The target is a TfoX N-terminal domain-containing protein from Hyphomicrobiales: MLSQGELDDLFCAFGPVRTRPMFGGGGLYADGLMFAIDVDDCIFLKADSSLAEELERRGCRRFAYLARGREVKLNFWSVPEDALDAPEEMARLAHAALAYARSVAEQKARSGKARSSRPHKPPR

The starting binder is a nanobody: QVQLVESGGGLVQAGGSLRLSCAASGFTSSSYITRWYRQAPGKEREWVAAIYSKSGDTYYADSVKGRFTISRDNAKNTVYLQMNSLKPEDTAVYYCNVLVMLSGGRLKSYWGQGTQVTVSA

Predicted complex (target, then binder):
């Protein structure tokens, strides 16, 4: 996991980023939405098809892991090296990722995949 | 091996000036963030300034804005911190740091050994 100071440098033109531990790494959050992940100090942005196509053309790689011997690919793509040193370009990419994360959250809310019928009664 | 060599520290009277240098070698990336930090005795290390090597964008902590200027000489692969109107509160060890992307997309930071700046009243 990158330090908070390193994340602040990378995303200085984008805005504040918060981290939350997750299996295999950390989630990167803005506006309460996970827009990226940090796995082994590699940043991967949540990418819709348009962003994914751009990042692929720039030589970035898609995040993948093994589950039960098969490769599972997620919609997260590595940041390009030339964005490291271009804070406005990093901000543009991060905003695109955040916009996609927001659209996914809104779609889930509209589809009725809302909270399960969870009883109020606390377990004992 | 990535190496950062800081120089230019010393003793200076209040109101004076110093220029720190951070010469970087041992890496081939042209894209990286160079940062200056400082640590006064008994205090936490604090960020001072940053420069983005490709864009040339610069950023400063509020405590040094208008007095310090970070700059880069691309031909020498060297970053400078021009410190003007120095105050006793600026007394600290100053550290150079770079954040660079390694092969495979792994990000890594490197630290220099530090250079002492002492500002007398």

The site combines an acidic helical surface on the target (Glu6, Asp9, Glu81, Asp85) with a hydrophobic patch (Leu2, Leu10, Leu84) and a loop carrying Asp41. The nanobody's CDR1 and CDR2 gather around target Asp85, while CDR3 covers the patch and reaches the loop. Numbering runs sequentially along each chain, not by an antibody scheme. All structures and binding outcomes here are computed, not measured.

Round one puts asparagine in place of binder Ser53, methionine in place of Val100 and lysine in place of Arg106. What this does to predicted binding is weaken it sharply. In the parent sequence, Ser53 hydrogen-bonds to target Asp85, Val100 grazes target Leu84 and Arg106 rests against target Asp41. The variant cannot be placed reliably, so the cause is unresolved.

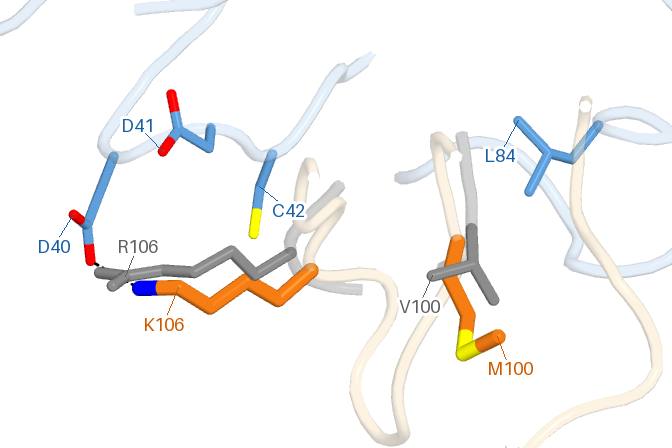
Lysine for Arg106 and methionine for Val100 near target Asp41 and Leu84, with old side chains gray, new ones orange and target residues blue. Dashes in these pictures mark polar contacts in a single prediction; the text goes by what most predictions agree on, which may be fewer bonds.

Round two has lysine in place of binder Ser30, glycine in place of Asp57 and aspartate in place of Arg106. This binder is predicted to underperform the parent sequence badly, and no trustworthy complex emerges. Ser30 and Asp57 start with only marginal contacts. An acid beside target Asp41 could be repelled, but that replacement is not isolated.

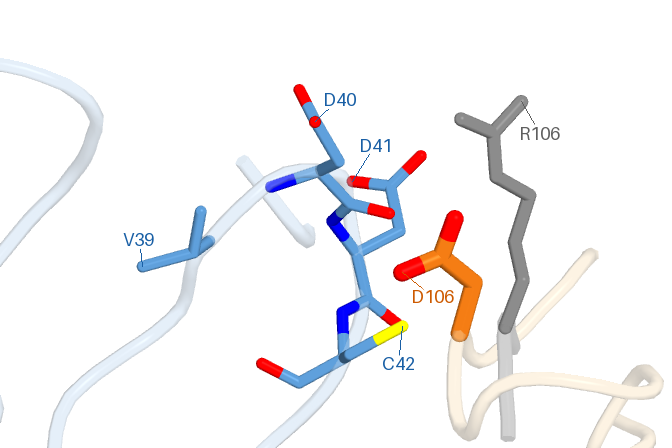
Aspartate for Arg106 near target Asp40 and Asp41, with the variant laid onto the earlier design's pose.

Round three uses valine in place of binder Ile33, tyrosine in place of Met101 and isoleucine in place of Leu107. Relative to the parent sequence, the set seems to strongly disfavor complex formation in the model. The original side chains meet target Asp9 and Leu84, Pro80 and Glu81, and the hydrophobic patch, respectively. The variant's placement is too uncertain to show which disturbance matters.

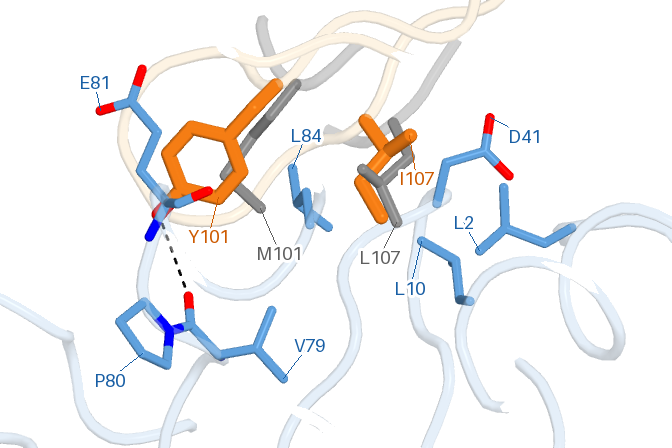
Isoleucine for Leu107 and tyrosine for Met101, with target Leu2, Leu10, Pro80, Glu81 and Leu84.

Round four takes alanine in place of binder Asp57 and isoleucine in place of Leu107. Placed in the parent sequence, these shift predicted binding very favorably. Ile107 keeps leucine's contacts with the patch and its backbone hydrogen bond to target Asp41, and also reaches target Ile43. Binder Met101 gains contact with target Leu84. Ala57 only skims target Pro87, as aspartate does, but removes a negative charge near an acidic surface. Either replacement could help, and both carry forward.

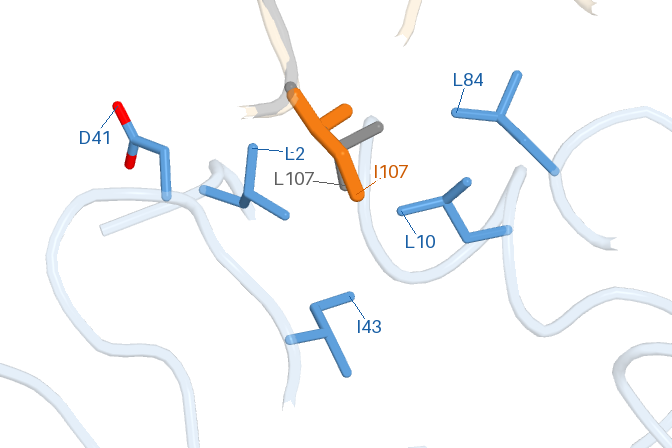
Isoleucine for Leu107 among target Leu2, Leu10, Asp41, Ile43 and Leu84.

Round five tries threonine in place of Ser31. Within the binder, this change greatly decreases predicted affinity. Serine touches target Glu81 and hydrogen-bonds to target Asp85, whereas threonine lies against Leu84 and Asp85 without that bond. Binder Ser29 also loses its bond to target Glu81. With these neighbors, the extra methyl group may unsettle CDR1.

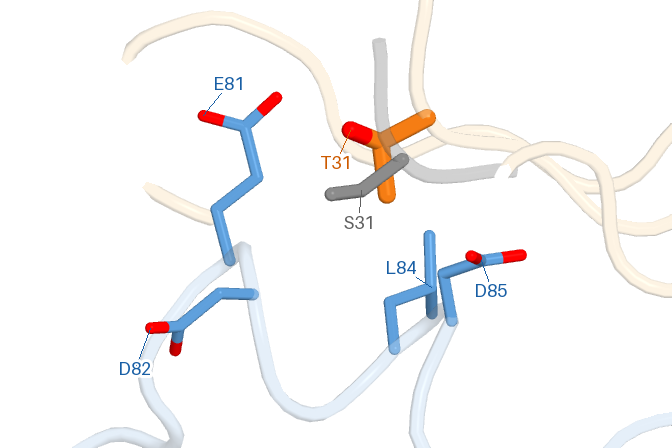
Threonine for Ser31 beside target Glu81, Leu84 and Asp85.

Round six combines tyrosine in place of binder Ser30, lysine in place of Ser31 and methionine in place of Tyr52. Put simply, the binder is expected to stick much less tightly. Tyr30 finds no lasting contact, and Lys31 retains target Glu81 but not the bond to Asp85. Met52 gives up tyrosine's contact with target Cys12 and its hydrogen bond to the target Asp9 backbone. The lost bonds plausibly contribute.

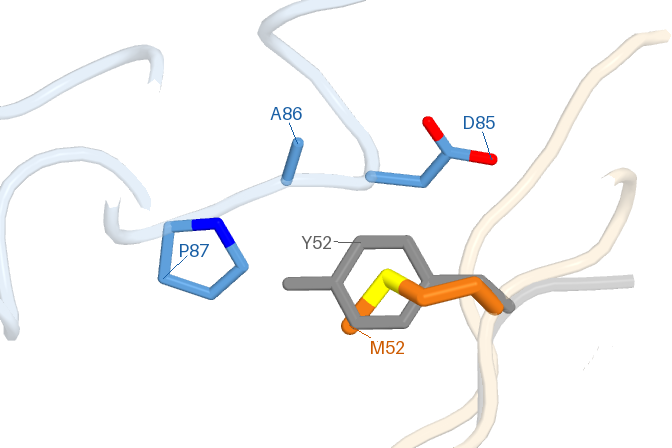
Methionine for Tyr52 near target Asp85 and Pro87, with the old binder laid onto the new pose.

Round seven puts alanine in place of binder Gly105 and aspartate in place of Arg106. What the pair does to computed binding is weaken it substantially. Ala105, like glycine, only brushes the target. Arg106 forms a salt bridge with target Asp41 in the parent sequence, while Asp106 sits loosely by target Asp40 and Asp41. Trading attraction for repulsion is a likely explanation, though alanine may share the cost.

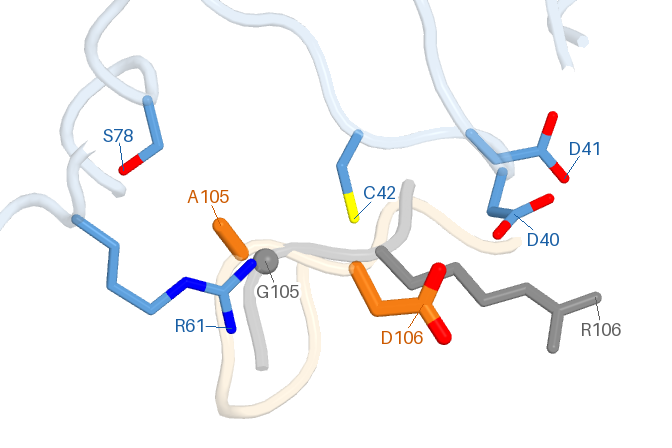
Aspartate for Arg106 and alanine for Gly105 near target Asp40, Asp41, Cys42 and Arg61.

Round eight has valine in place of binder Tyr52. This binder is predicted to fall far short of the parent sequence. Valine still meets target Asp85 and Pro87, but loses Cys12 and has no hydroxyl for the Asp9 backbone. Binder Lys54 also loses a backbone bond to target Asp85. In this setting, little appears to compensate for the missing ring.

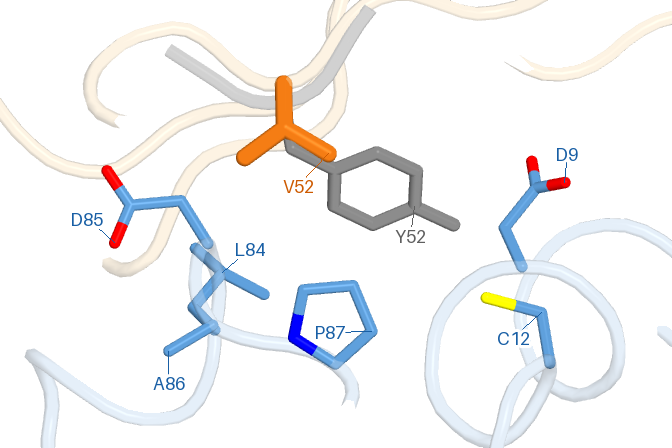
Valine for Tyr52, with target Asp9, Cys12, Asp85 and Pro87.

Round nine pairs aspartate in place of binder Ser29 with tyrosine in place of Met101. Relative to the parent sequence, they seem to heavily disfavor the modelled complex, which has no dependable arrangement. Aspartate puts a negative charge where serine bonds to target Glu81, and tyrosine puts a rigid ring where flexible methionine fits against target Glu81 and Leu84. Either could be responsible.

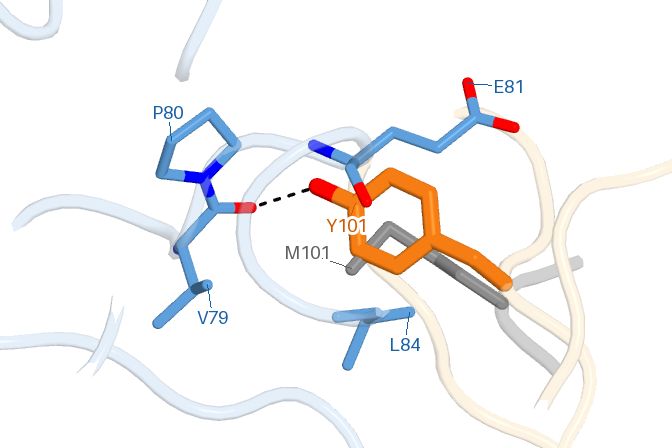
Tyrosine for Met101 near target Val79, Pro80, Glu81 and Leu84.

Round ten uses proline in place of binder Ser55. Placed in the parent sequence, it shifts predicted binding favorably. Serine's hydrogen bond to the target Asp85 backbone disappears, as does a backbone bond from binder Lys54, and proline makes no sustained contact. However, binder Tyr32 gains a backbone bond to target Asp85, Ile33 gains contact with it, and Tyr52 settles against target Asp9. Proline may restrict CDR2 to a helpful shape, and it stays.

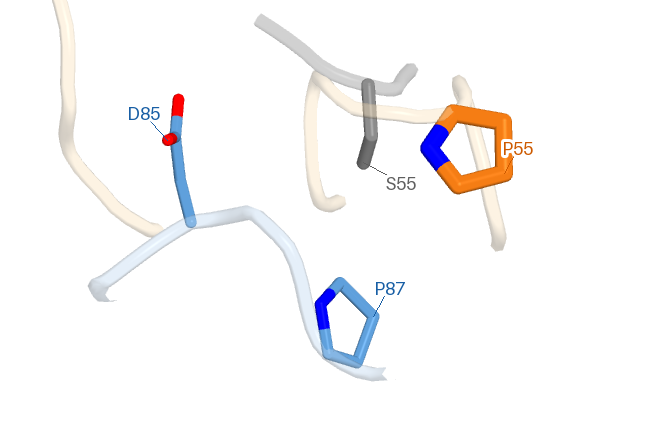
Proline for Ser55 near target Asp85 and Pro87.

Round eleven tries tryptophan in place of Met101. Within the binder, this replacement cuts predicted affinity steeply. The ring keeps methionine's contacts with target Glu81 and Leu84 and adds Val79 and Pro80, but binder Ser31 and Tyr32 lose their bonds to target Asp85. The extra bulk may displace CDR1, so touching more of the target need not help.

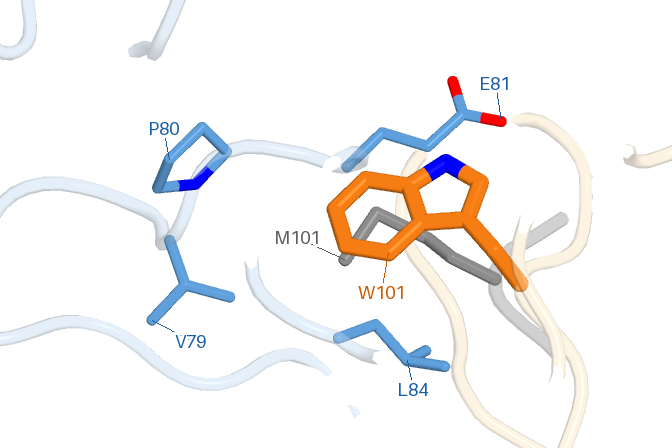
Tryptophan for Met101 against target Val79, Pro80, Glu81 and Leu84.

Round twelve has glutamate in place of binder Lys54 and leucine in place of Ile107. Put simply, this binder is expected to hold on less tightly. Lysine's salt bridge and backbone bond to target Asp85 give way to a glancing contact between like charges, and leucine misses target Ile43. Both losses could count.

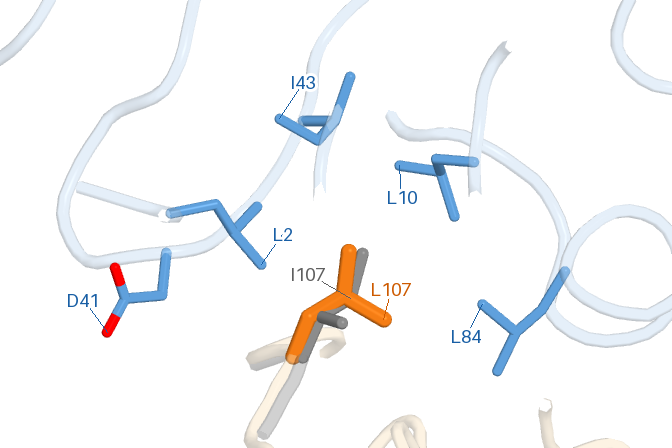
Leucine for Ile107 among target Leu2, Leu10, Asp41, Ile43 and Leu84.

Round thirteen puts valine in place of binder Gly105 and leucine in place of Ile107. What these do to predicted binding is weaken it. Valine makes fuller contact than glycine, meeting target Cys42 and Arg61, but leucine lacks isoleucine's contacts with target Leu10 and Ile43. Binder Ser31 and Tyr32 also lose their bonds to target Asp85. Isoleucine's branching may suit the patch better, although neither reversal is tested alone.

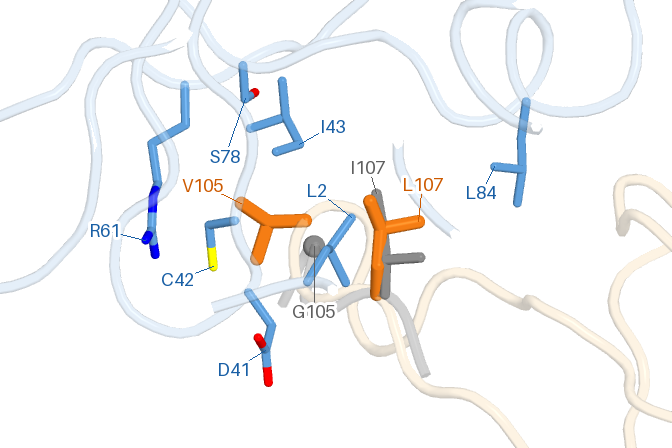
Leucine for Ile107 and valine for Gly105, with target Leu2, Cys42, Ile43, Arg61 and Leu84.

Round fourteen combines threonine in place of binder Ser31, valine in place of Ile33 and valine in place of Tyr52. This binder is predicted to outbind the parent sequence, and all three carry forward. Thr31 loses serine's bond to target Asp85, and Val52 retains only target Pro87. Val33 leaves target Asp9 and Leu84 but forms a backbone bond to Asp85. Binder Arg35 gains a salt bridge to target Asp85 and a bond to the Leu84 backbone, while binder Tyr37 reaches target Gly5.

Thr31 and Val52 each fare badly alone in an earlier parent sequence lacking Pro55, so context matters. Smaller side chains at 33 and 52 may together let the binder reseat, bringing Arg35 within reach.

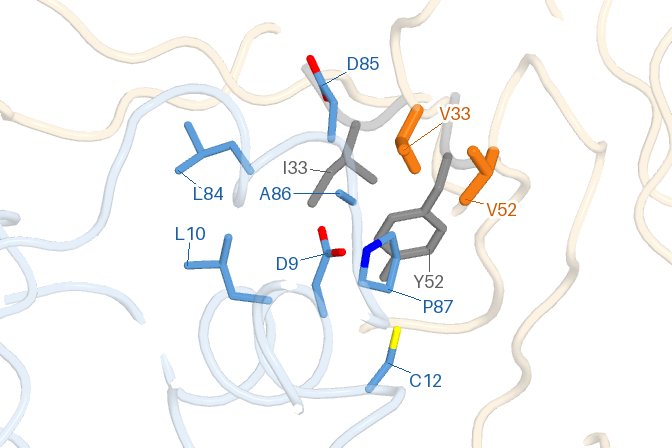
Valine for both Tyr52 and Ile33, with target Asp9, Cys12, Leu84, Asp85 and Pro87.

Round fifteen tries phenylalanine in place of binder Tyr59. Relative to the parent sequence, it seems to markedly disfavor complex formation in the prediction. Tyrosine lies against target Cys12, Ala13, Pro87 and Glu88 and hydrogen-bonds to Glu88, whereas phenylalanine holds no persistent contact. Binder Val33 and Arg35 also lose their bond and salt bridge to target Asp85. The hydroxyl probably anchors this arrangement.

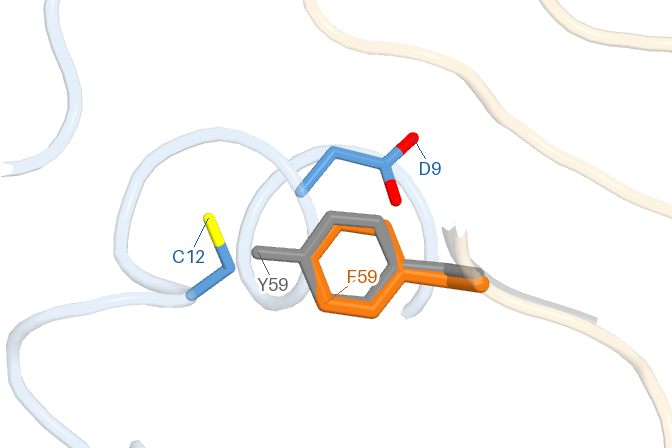
Phenylalanine for Tyr59 near target Asp9 and Cys12, with the old binder laid onto the new pose.

The best design comes from round fourteen and carries Thr31, Val33, Val52, Pro55, Ala57 and Ile107. It has a confidently modelled interface and is predicted to bind far better than the start: QVQLVESGGGLVQAGGSLRLSCAASGFTSSTYVTRWYRQAPGKEREWVAAIVSKPGATYYADSVKGRFTISRDNAKNTVYLQMNSLKPEDTAVYYCNVLVMLSGGRIKSYWGQGTQVTVSA

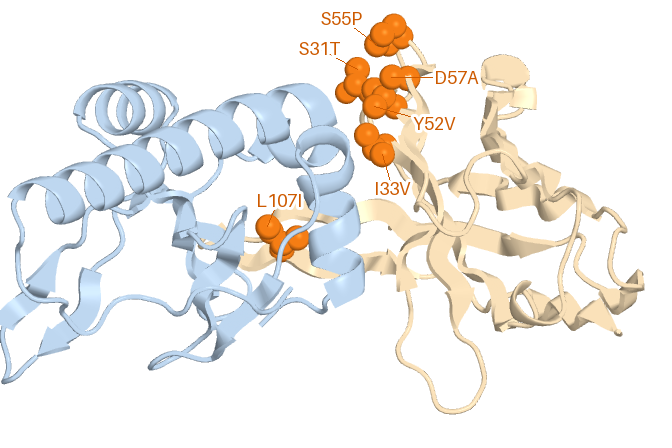
The whole final complex, with the target pale blue, the binder pale orange and side chains that differ from the start as orange spheres.

The predictions favor a binder that answers this target's acids with positive charge and hydrogen-bond donors. Binder Arg35 bridges target Asp9 and Asp85, the Val33 backbone holds Asp85, and the hydroxyls of binder Tyr37, Ser109 and Tyr59 suit target Asp9, Glu6 and Glu88, respectively. Of those hydroxyls, only Tyr59's is tested directly.

For the hydrophobic surface, they favor aliphatic side chains on the binder: Ile107 against target Leu2, Ile43 and Leu84, Leu99 against Leu10, and flexible Met101 against Val79 and Leu84. Binder Trp47 covers the target helix around Asp9, while backbone bonds from binder Gly104 and Ile107 secure target Arg61 and Asp41. Proline is favored at binder position 55, and valines at 33 and 52 as part of a set with Thr31.

The predictions argue against aromatic bulk at binder position 101, removing the hydroxyl at 59, and shrinking 52 on its own. New acids at 29, 54 or 106 and larger residues at 105 also look unpromising, though that evidence comes only from combined replacements.